# Reading an antibody–toxin interface through substitutions

The starting design is an antibody Fv modelled against a toxin from Pseudomonadota, with both its heavy chain (HC) and light chain (LC) in contact.

Target, possibly one domain of the toxin: MYYNQTDVVYEYSKEKSLLLKEGRGISFEEVVVAIENAGLLDIVLHPNTVKYAHQKMYVVEINNYAYLVPFVEKQNGVFLKTIFPCRKTTKKYLNSGMKVGIHEKK

Starting design: VH: QITLKESGPTLVKPTQTLTLTCTFSGFSLSASGVHVSWIRQPPGKALEWLALILGNNVKPNNPSLKSRLTVTKDTSKNQVVLTMTNMDPVDTATYYCARALDSFYFDYWGQGTLVTVSS VL: DIQMTQSPSSLSTSVGDRVTITCRASQGISIYLAWYQQKPGKAPKLLIYEASKLQSGVASRFSGSGSGTDFTFTISSLQPEDVATYFCQQYSTLRFTFGQGTKLEIK

Backbone model:
């Protein structure tokens, strides 16, 4: 039992969720489901400190791919800002394990 | 004035469960962006994070400890509690609690408590 | 996890000397590096955050620089009270990690 996420309220724009699903194939609803089902791999700080200093982002696994989800903390939860797929993050969190263990059986 | 203090047993036998309490004052765990972490230092070795409670109540644990850790908070008592199961002599260390704001570097630390695990 | 390698592991020098300690990260961490001072039997004290920003109440002889993977901590003129172990911490992720420390002594 490594983390407890039952008390977190996830807020987001439903309009943006639809746009993200249409444009990037992933919605905030899918992100929340993934976080609640052990898909949260990490929380990271945005590397661009000029534009996004100290912006926290979830690293979320969905279908063997990693997504970065910037968020803002609120009193009883978070507000999810956007979702973007990240090839570099996928290689860092998923493909290293796939190279070593996950894909060895094929 | 911001203070944190660790309390609990200083001697634990192998296989027993360790319970440590961090009691703090001068800030609230209910404020957004407040993080509290448990960090340990084995004698002569580097500091190692154990667990974190984020301001949004996400409670990540160090995966190298394979879910031996449980962290809870009680905002009304200004306390964070670490439970660590199946203690082993290699877990002998000084245990600290520490505060962070909106980040993962720590501006205030408790004095630490040495926990010795031996028969 | 991101490994932090500190150099040197120990250092002995004279009062008034310039001290330089380095940390290298195994992967890029932007500017998300902190430096701590730990005196024997005491809790760590935050000196520097964001690689180069001095924590409130910390003497101006302490400084830090770097970004990416290579970081430097400097004491411009060593004082007797600076005898301690110094270590870095990356915090680019919640899985933060520490350097092994540099034990600083006076000759």
């Amino acid at each position: 039992m490594y983390y407890n996420q039952t008390d977190v309220v996830y807020e987001y724009s439903k309009e943006k969720s639809l746009l993200l699903k249409e444009g990037r194939g992933i919605s905030f609803e899918e992100v929340v489901v993934a976080i609640e089902n052990a898909g949260l791999l990490d929380i990271v700080l945005h590397p661009n400190t000029v534009k996004y200093a100290h912006q926290k982002m979830y690293v979320v696994e969905i279908n063997n791919y990693a997504y970065l989800v910037p968020f803002v903390e609120k009193q009883n939860g978070v507000f999810l800002k956007t979702i973007f797929p990240c090839r570099k993050t996928t290689k860092k969190y998923l493909n290293s394990g796939m190279k070593v263990g996950i894909h060895e059986k094929k | 004035q911001i203070t944190l203090k660790e309390s609990g047993p200083t001697l634990v036998k192998p296989t027993q469960t360790l319970t440590l309490t961090c009691t703090f004052s001068g800030f609230s765990l209910s404020a957004s962006g407040v993080h509290v972490s448990w960090i340990r230092q084995p004698p002569g070795k580097a500091l190692e994070w154990l667990a974190l409670i984020l301001g949004n109540n996400v409670k990540p644990n160090n995966p190298s400890l394979k879910s031996r850790l449980t962290v809870t908070k009680d905002t009304s008592k200004n306390q964070v509690v670490l439970t660590m199961t199946n203690m082993d002599p290699v877990d002998t260390a000084t245990y600290y609690c520490a505060r962070a704001l909106d980040s993962f570097y720590f501006d205030y630390w408790g004095q630490g408590t040495l926990v010795t695990v031996s028969s | 996890d991101i490994q932090m390698t500190q150099s040197p592991s120990s250092l002995s020098t004279s009062v008034g000397d310039r001290v330089t300690i380095t940390c290298r990260a195994s992967q890029g961490i932007s500017i998300y590096l902190a430096w701590y001072q730990q005196k024997p039997g005491k809790a760590p004290k935050l000196l520097i955050y964001e690689a180069s920003k001095l924590q409130s109440g910390v003497a101006s002889r302490f400084s830090g620089s770097g970004s990416g993977t290579d970081f430097t901590f400097t004491i411009s003129s060593l004082q007797p009270e600076d005898v301690a172990t110094y270590f870095c911490q990356q915090y680019s992720t919640l899985r933060f990690t520490f350097g092994q420390g540099t034990k600083l002594e006076i000759k």

Numbering is sequential along each chain, and residues without HC or LC belong to the target. LC S92 and LC L94 form backbone hydrogen bonds with the strand carrying I43 and L45, while the HC loops reach Y2, K56 and E73. Every structure here is computed, and every statement about binding is inferred from those models, without measurement. Each mutant is compared with the template, the best design so far.

## HC F104E and LC R95N

HC F104 rests against I43, and LC R95 against D42. What happens with glutamate and asparagine in their places?

Prediction: The mutant scores far below the template and has no reliable pose. Putting a charge beside hydrophobic I43 and removing a positive one beside acidic D42 may both contribute.

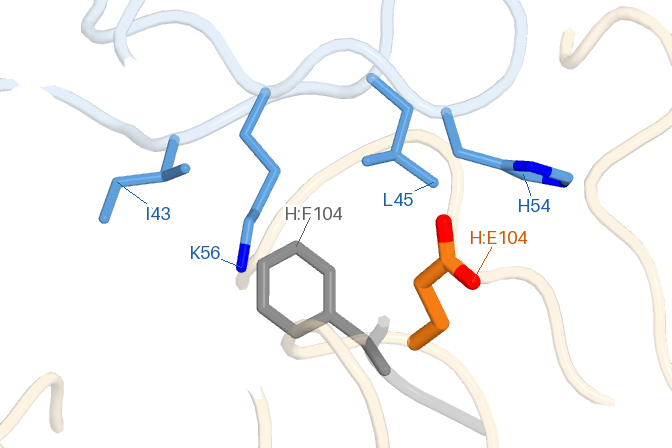
HC F104E overlaid on the template pose near I43, L45 and K56, with the old side chain gray, the new orange and the target blue. These views use one predicted model apiece and draw its polar contacts as dashes; the text counts only contacts that most of the models share.

## HC N56D, LC I31L and LC Y32D

HC N56 hydrogen-bonds to Y58, LC I31 touches T49, and LC Y32 covers L45, H46 and T49. Do two aspartates and a leucine suit these sites?

Prediction: Predicted binding is greatly reduced, and the placement is uncertain. One possible cause is that aspartate cannot replace a ring's broad packing.

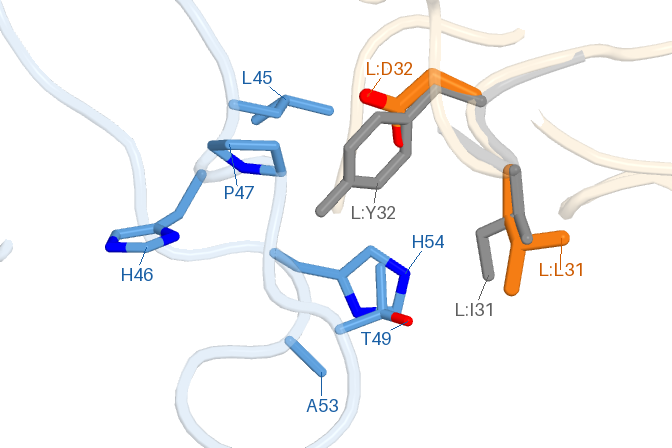
LC Y32D and LC I31L overlaid on the template pose near L45, H46 and T49.

## HC D102E, LC Y32K and LC L94D

HC D102 forms a salt bridge with K56, while LC Y32 and LC L94 meet L45 and I43. How do a longer acid and two new charges fare?

Prediction: This is a much poorer predicted binder, with no dependable pose. The nonpolar strand residues probably disfavor charged neighbors.

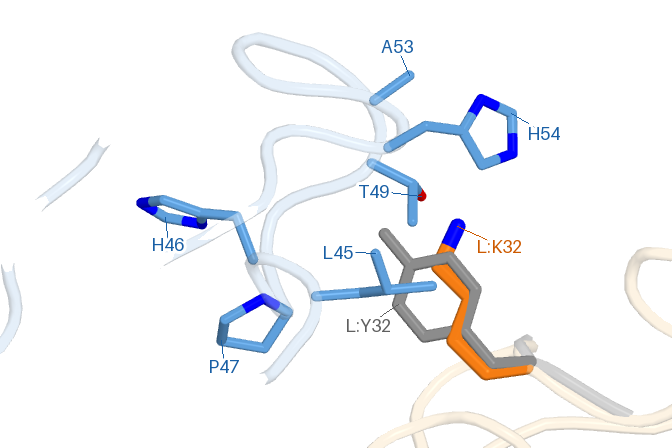
LC Y32K overlaid on the template pose near L45, H46 and H54.

## HC S32P and HC H35M

In CDR-H1, HC S32 grazes E73 and K74, and HC H35 hydrogen-bonds to K56. What if both become nonpolar?

Prediction: Predicted binding is about unchanged, so the template stays. Proline contacts E73, K74 and Q75, while methionine finds no lasting partner. Gain and loss may cancel.

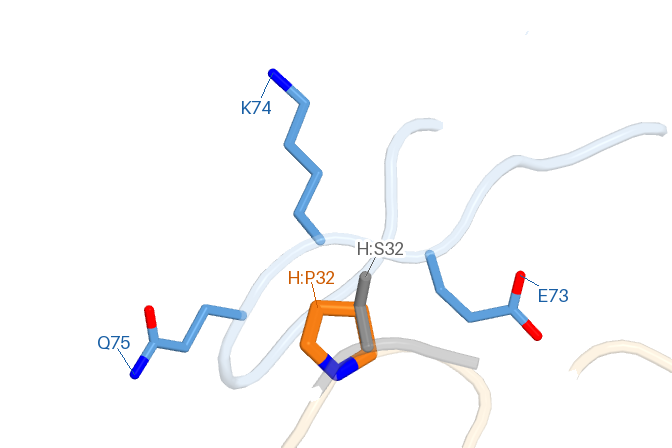
HC S32P beside E73, K74 and Q75.

## HC P60L and LC Y32H

HC P60 in CDR-H2 lightly touches Y2 and Y3. LC Y32, besides packing, hydrogen-bonds to the H46 and H54 backbones. What do leucine and a smaller ring offer?

Prediction: Predicted binding is improved, and this mutant becomes the template. Leucine meets L40 and D42, and histidine retains the L45 contact and H46 bond.

The pose shifts, bringing HC V58 onto V8 and HC K59 into a salt bridge with D7, while HC H35 and HC N56 lose their bonds to K56 and Y58. The new seating may explain the gain, but neither substitution is tested alone.

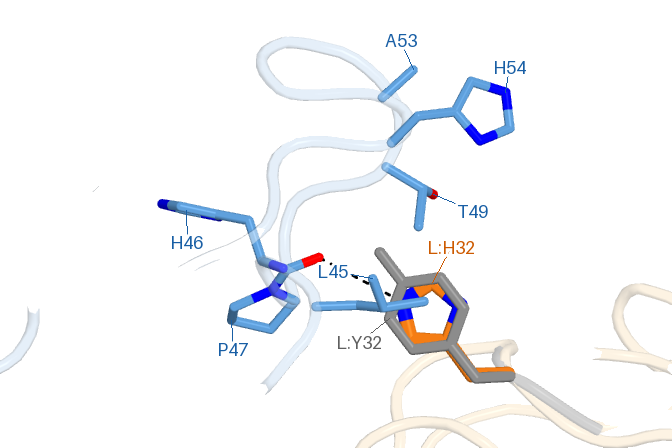
LC Y32H beside L45, H46 and H54.

## HC S32V and HC V58I

HC S32 now lacks a steady partner, and HC V58 touches V8. Does extra hydrophobic bulk matter?

Prediction: The mutant scores about level with the template and is not kept. Valine reaches E73 and Q75, and isoleucine adds Y58. Losses elsewhere, including the D7 salt bridge, may offset this.

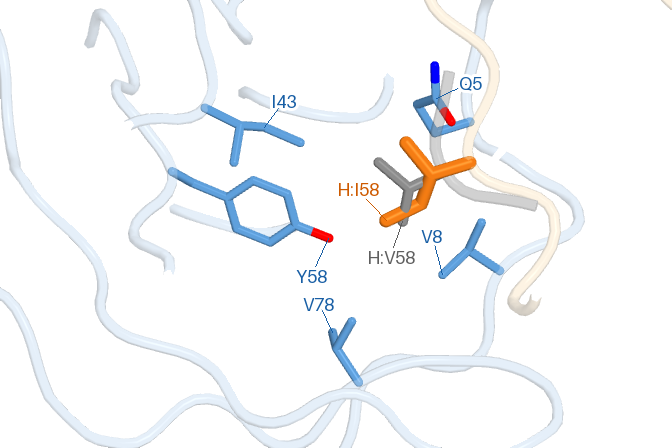
HC V58I beside V8 and Y58.

## HC H35R, HC N57Y and LC L94R

HC H35 brushes E73, HC N57 contacts D7, and LC L94 lies against I43. Is there a place for three larger side chains?

Prediction: Together they are predicted to impair binding severely, and no trustworthy pose emerges. As with aspartate earlier, charge at LC 94 may suit I43 poorly, though the other substitutions could also be responsible.

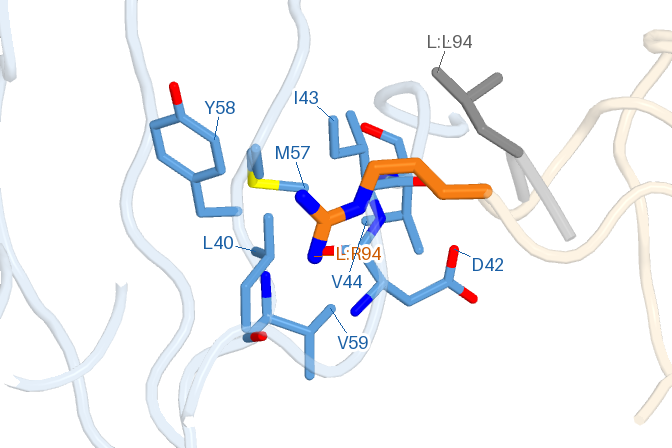
LC L94R overlaid on the template pose near D42, I43 and V44.

## LC I31N and LC S92F

LC I31 packs against T49, and LC S92 pairs with the L45 backbone. What follows when the first turns polar and the second aromatic?

Prediction: Predicted binding is sharply reduced. Phenylalanine keeps the backbone bond and reaches P47, but asparagine hardly meets T49. LC Y91 also loses L45 and the D7 salt bridge breaks, so the added contact seems too little compensation.

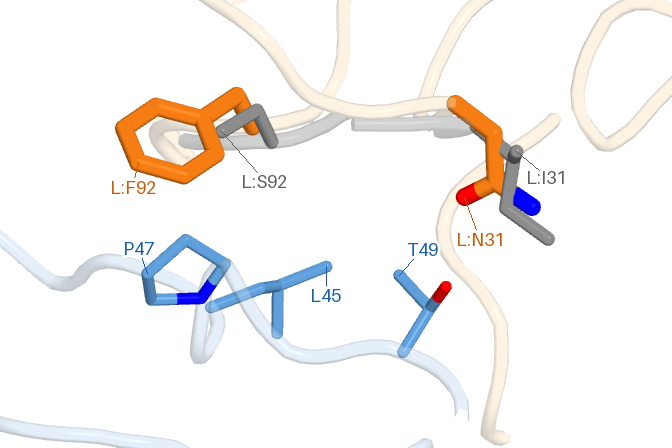
LC S92F and LC I31N beside L45, P47 and T49.

## HC L60Y and LC R95W

HC L60 touches L40 and D42. LC R95 forms a salt bridge with D42 and hydrogen-bonds to the L41 backbone. How do aromatic rings compare?

Prediction: The mutant scores below the template. In a shifted pose, tyrosine meets I43 and tryptophan holds no steady contact. Losing arginine's polar interactions is a plausible cost.

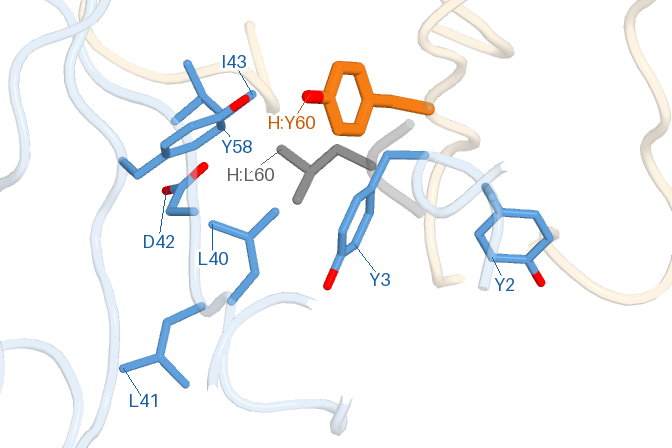
HC L60Y beside L40, D42 and I43.

## HC S32V, HC L54M and HC V58I

HC S32 has no stable contact, HC L54 skims I43 and E73, and HC V58 meets V8. What does methionine do alongside the pair tried earlier?

Prediction: The result is a better predicted binder, and all three substitutions carry forward. Valine contacts E73 and K74, isoleucine stays on V8, and LC Q27 gains a hydrogen bond to K92.

Since the pair alone was neutral, HC L54M makes the difference in this setting. Its own contacts remain faint and do not explain why.

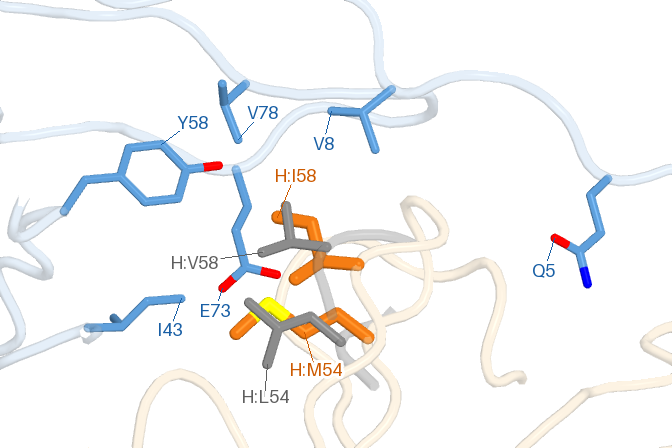
HC V58I and HC L54M near V8, I43 and E73.

## HC S30G, HC D102T and LC S92V

These residues hydrogen-bond through their backbones to Q75, K56 and L45 respectively, and HC D102 sits near the like charge of E73. How much do their side chains matter?

Prediction: The substitutions are predicted to destabilize the complex. The K56 and L45 bonds persist and the like-charge pairing disappears, but glycine loses the Q75 bond. That loss may outweigh any electrostatic relief.

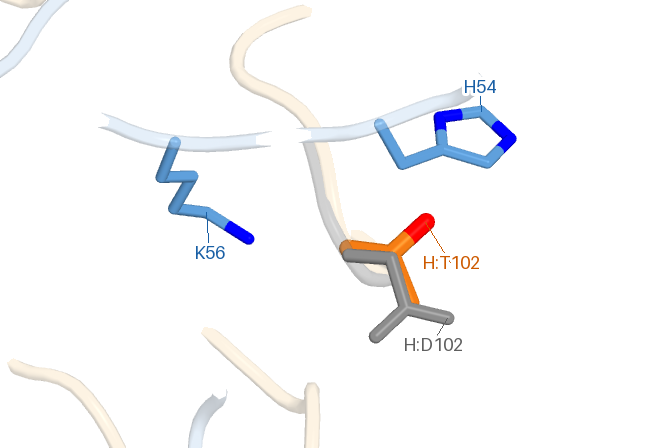
HC D102T beside H54 and K56.

## HC S30T and LC S30E

HC S30 bonds to Q75, and LC S30 to the P47 backbone. What changes with threonine and glutamate?

Prediction: Predicted binding is reduced. Both bonds disappear, as do the LC H32 bond to H46 and the LC R95 salt bridge. Glutamate still touches P47, but its carboxylate cannot donate a hydrogen bond as serine does, which may be part of the cost.

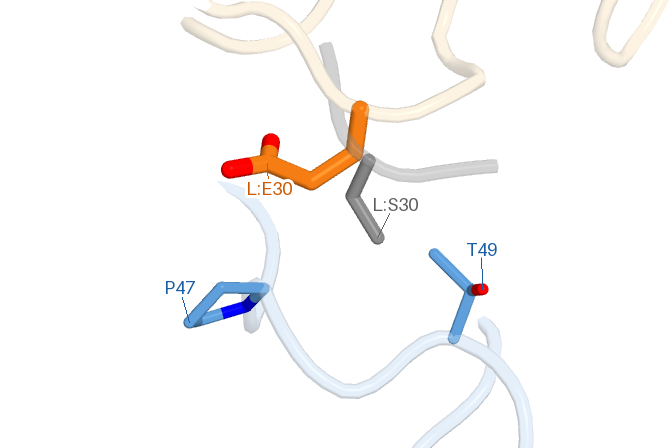
LC S30E beside P47 and T49.

## HC I58M and LC R95W

HC I58 rests on V8, while LC R95 engages L41 and D42. Where do methionine and tryptophan leave the balance?

Prediction: This mutant is a poorer predicted binder. Methionine adds Y58, but tryptophan again lacks a lasting partner. The repetition points toward the lost arginine without isolating it.

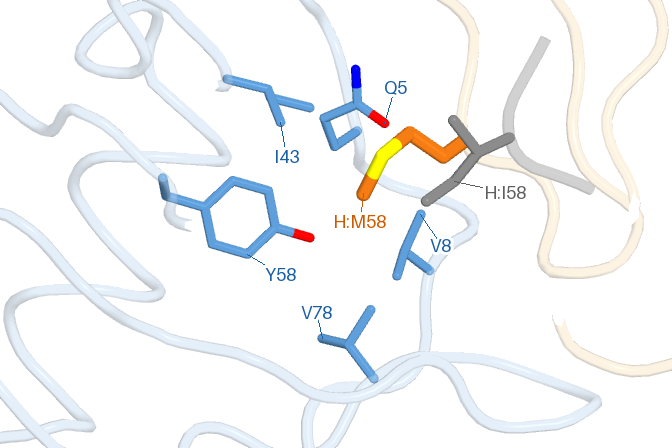
HC I58M beside V8 and Y58.

## HC A31T and HC G33E

In CDR-H1, HC A31 makes no steady contact and HC G33 only brushes E73. What comes of adding a hydroxyl and an acid?

Prediction: The pair is predicted to stabilize the complex and enters the template. Neither new residue holds onto the target, but HC M54 now packs against K56 and E73, and framework residue HC W49 against Y2. The effect may be indirect, perhaps through loop shape.

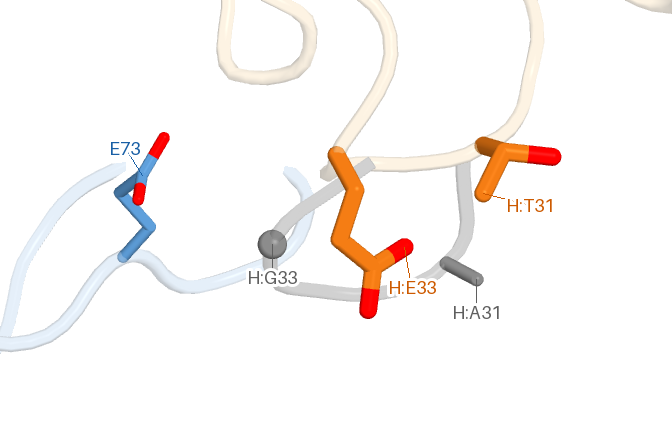
HC G33E and HC A31T near E73.

## HC F104E, LC S30I and LC R95G

HC F104 now lies against L45 and K56, LC S30 bonds to P47, and LC R95 engages Y2, L41 and D42. How does the interface respond to these replacements?

Prediction: The mutant scores far below the template. Glutamate and glycine make no stable contacts, and isoleucine touches P47 without the hydrogen bond. Several losses probably add up.

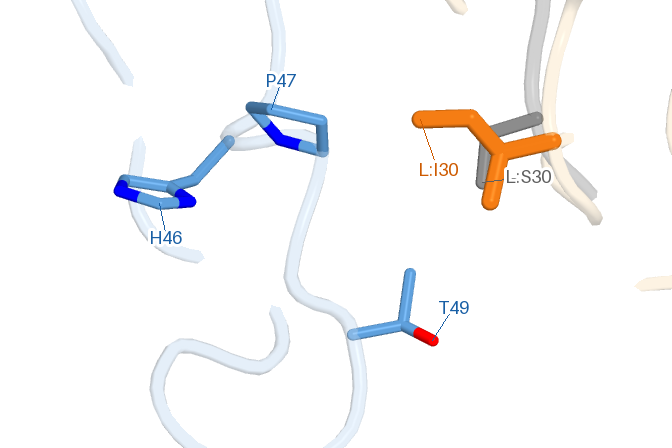
LC S30I beside H46, P47 and T49.

## The resulting design

The best design overall carries HC A31T, HC S32V, HC G33E, HC L54M, HC V58I, HC P60L and LC Y32H. It is a far better predicted binder than the start, with a confidently modelled interface.

Final design: VH: QITLKESGPTLVKPTQTLTLTCTFSGFSLSTVEVHVSWIRQPPGKALEWLALIMGNNIKLNNPSLKSRLTVTKDTSKNQVVLTMTNMDPVDTATYYCARALDSFYFDYWGQGTLVTVSS VL: DIQMTQSPSSLSTSVGDRVTITCRASQGISIHLAWYQQKPGKAPKLLIYEASKLQSGVASRFSGSGSGTDFTFTISSLQPEDVATYFCQQYSTLRFTFGQGTKLEIK

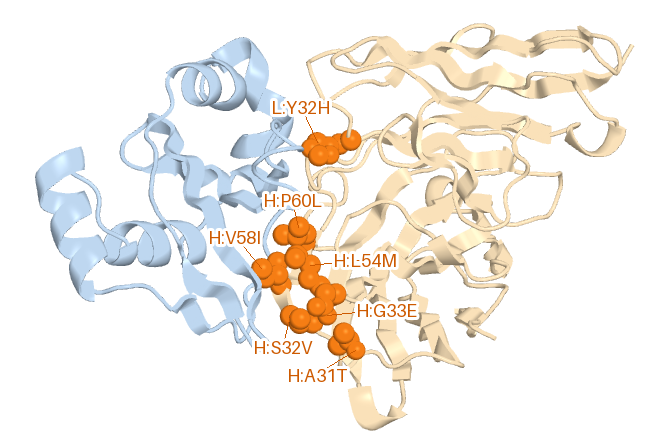
The whole final complex, with the target pale blue, the binder pale orange and the substituted side chains as orange spheres.

## What this target wants

The predictions favor backbone pairing from LC 92 and LC 94 to L45 and I43, with nonpolar or aromatic cover from LC L94, LC Y91, LC H32 and HC F104. Beside this core, they favor arginine at LC 95 for D42, isoleucine at LC 31 for T49, and serines at LC 30 and HC 30 for P47 and Q75.

On the heavy chain, the preferred design has medium-sized nonpolar side chains: HC V32 and HC M54 near E73, and HC I58 and HC L60 near Y3.

The models argue against charge at HC 104, LC 32 or LC 94, and against trading established hydrogen bonds or salt bridges for bulk. Because the substitutions come in groups, these preferences for single positions remain inferences.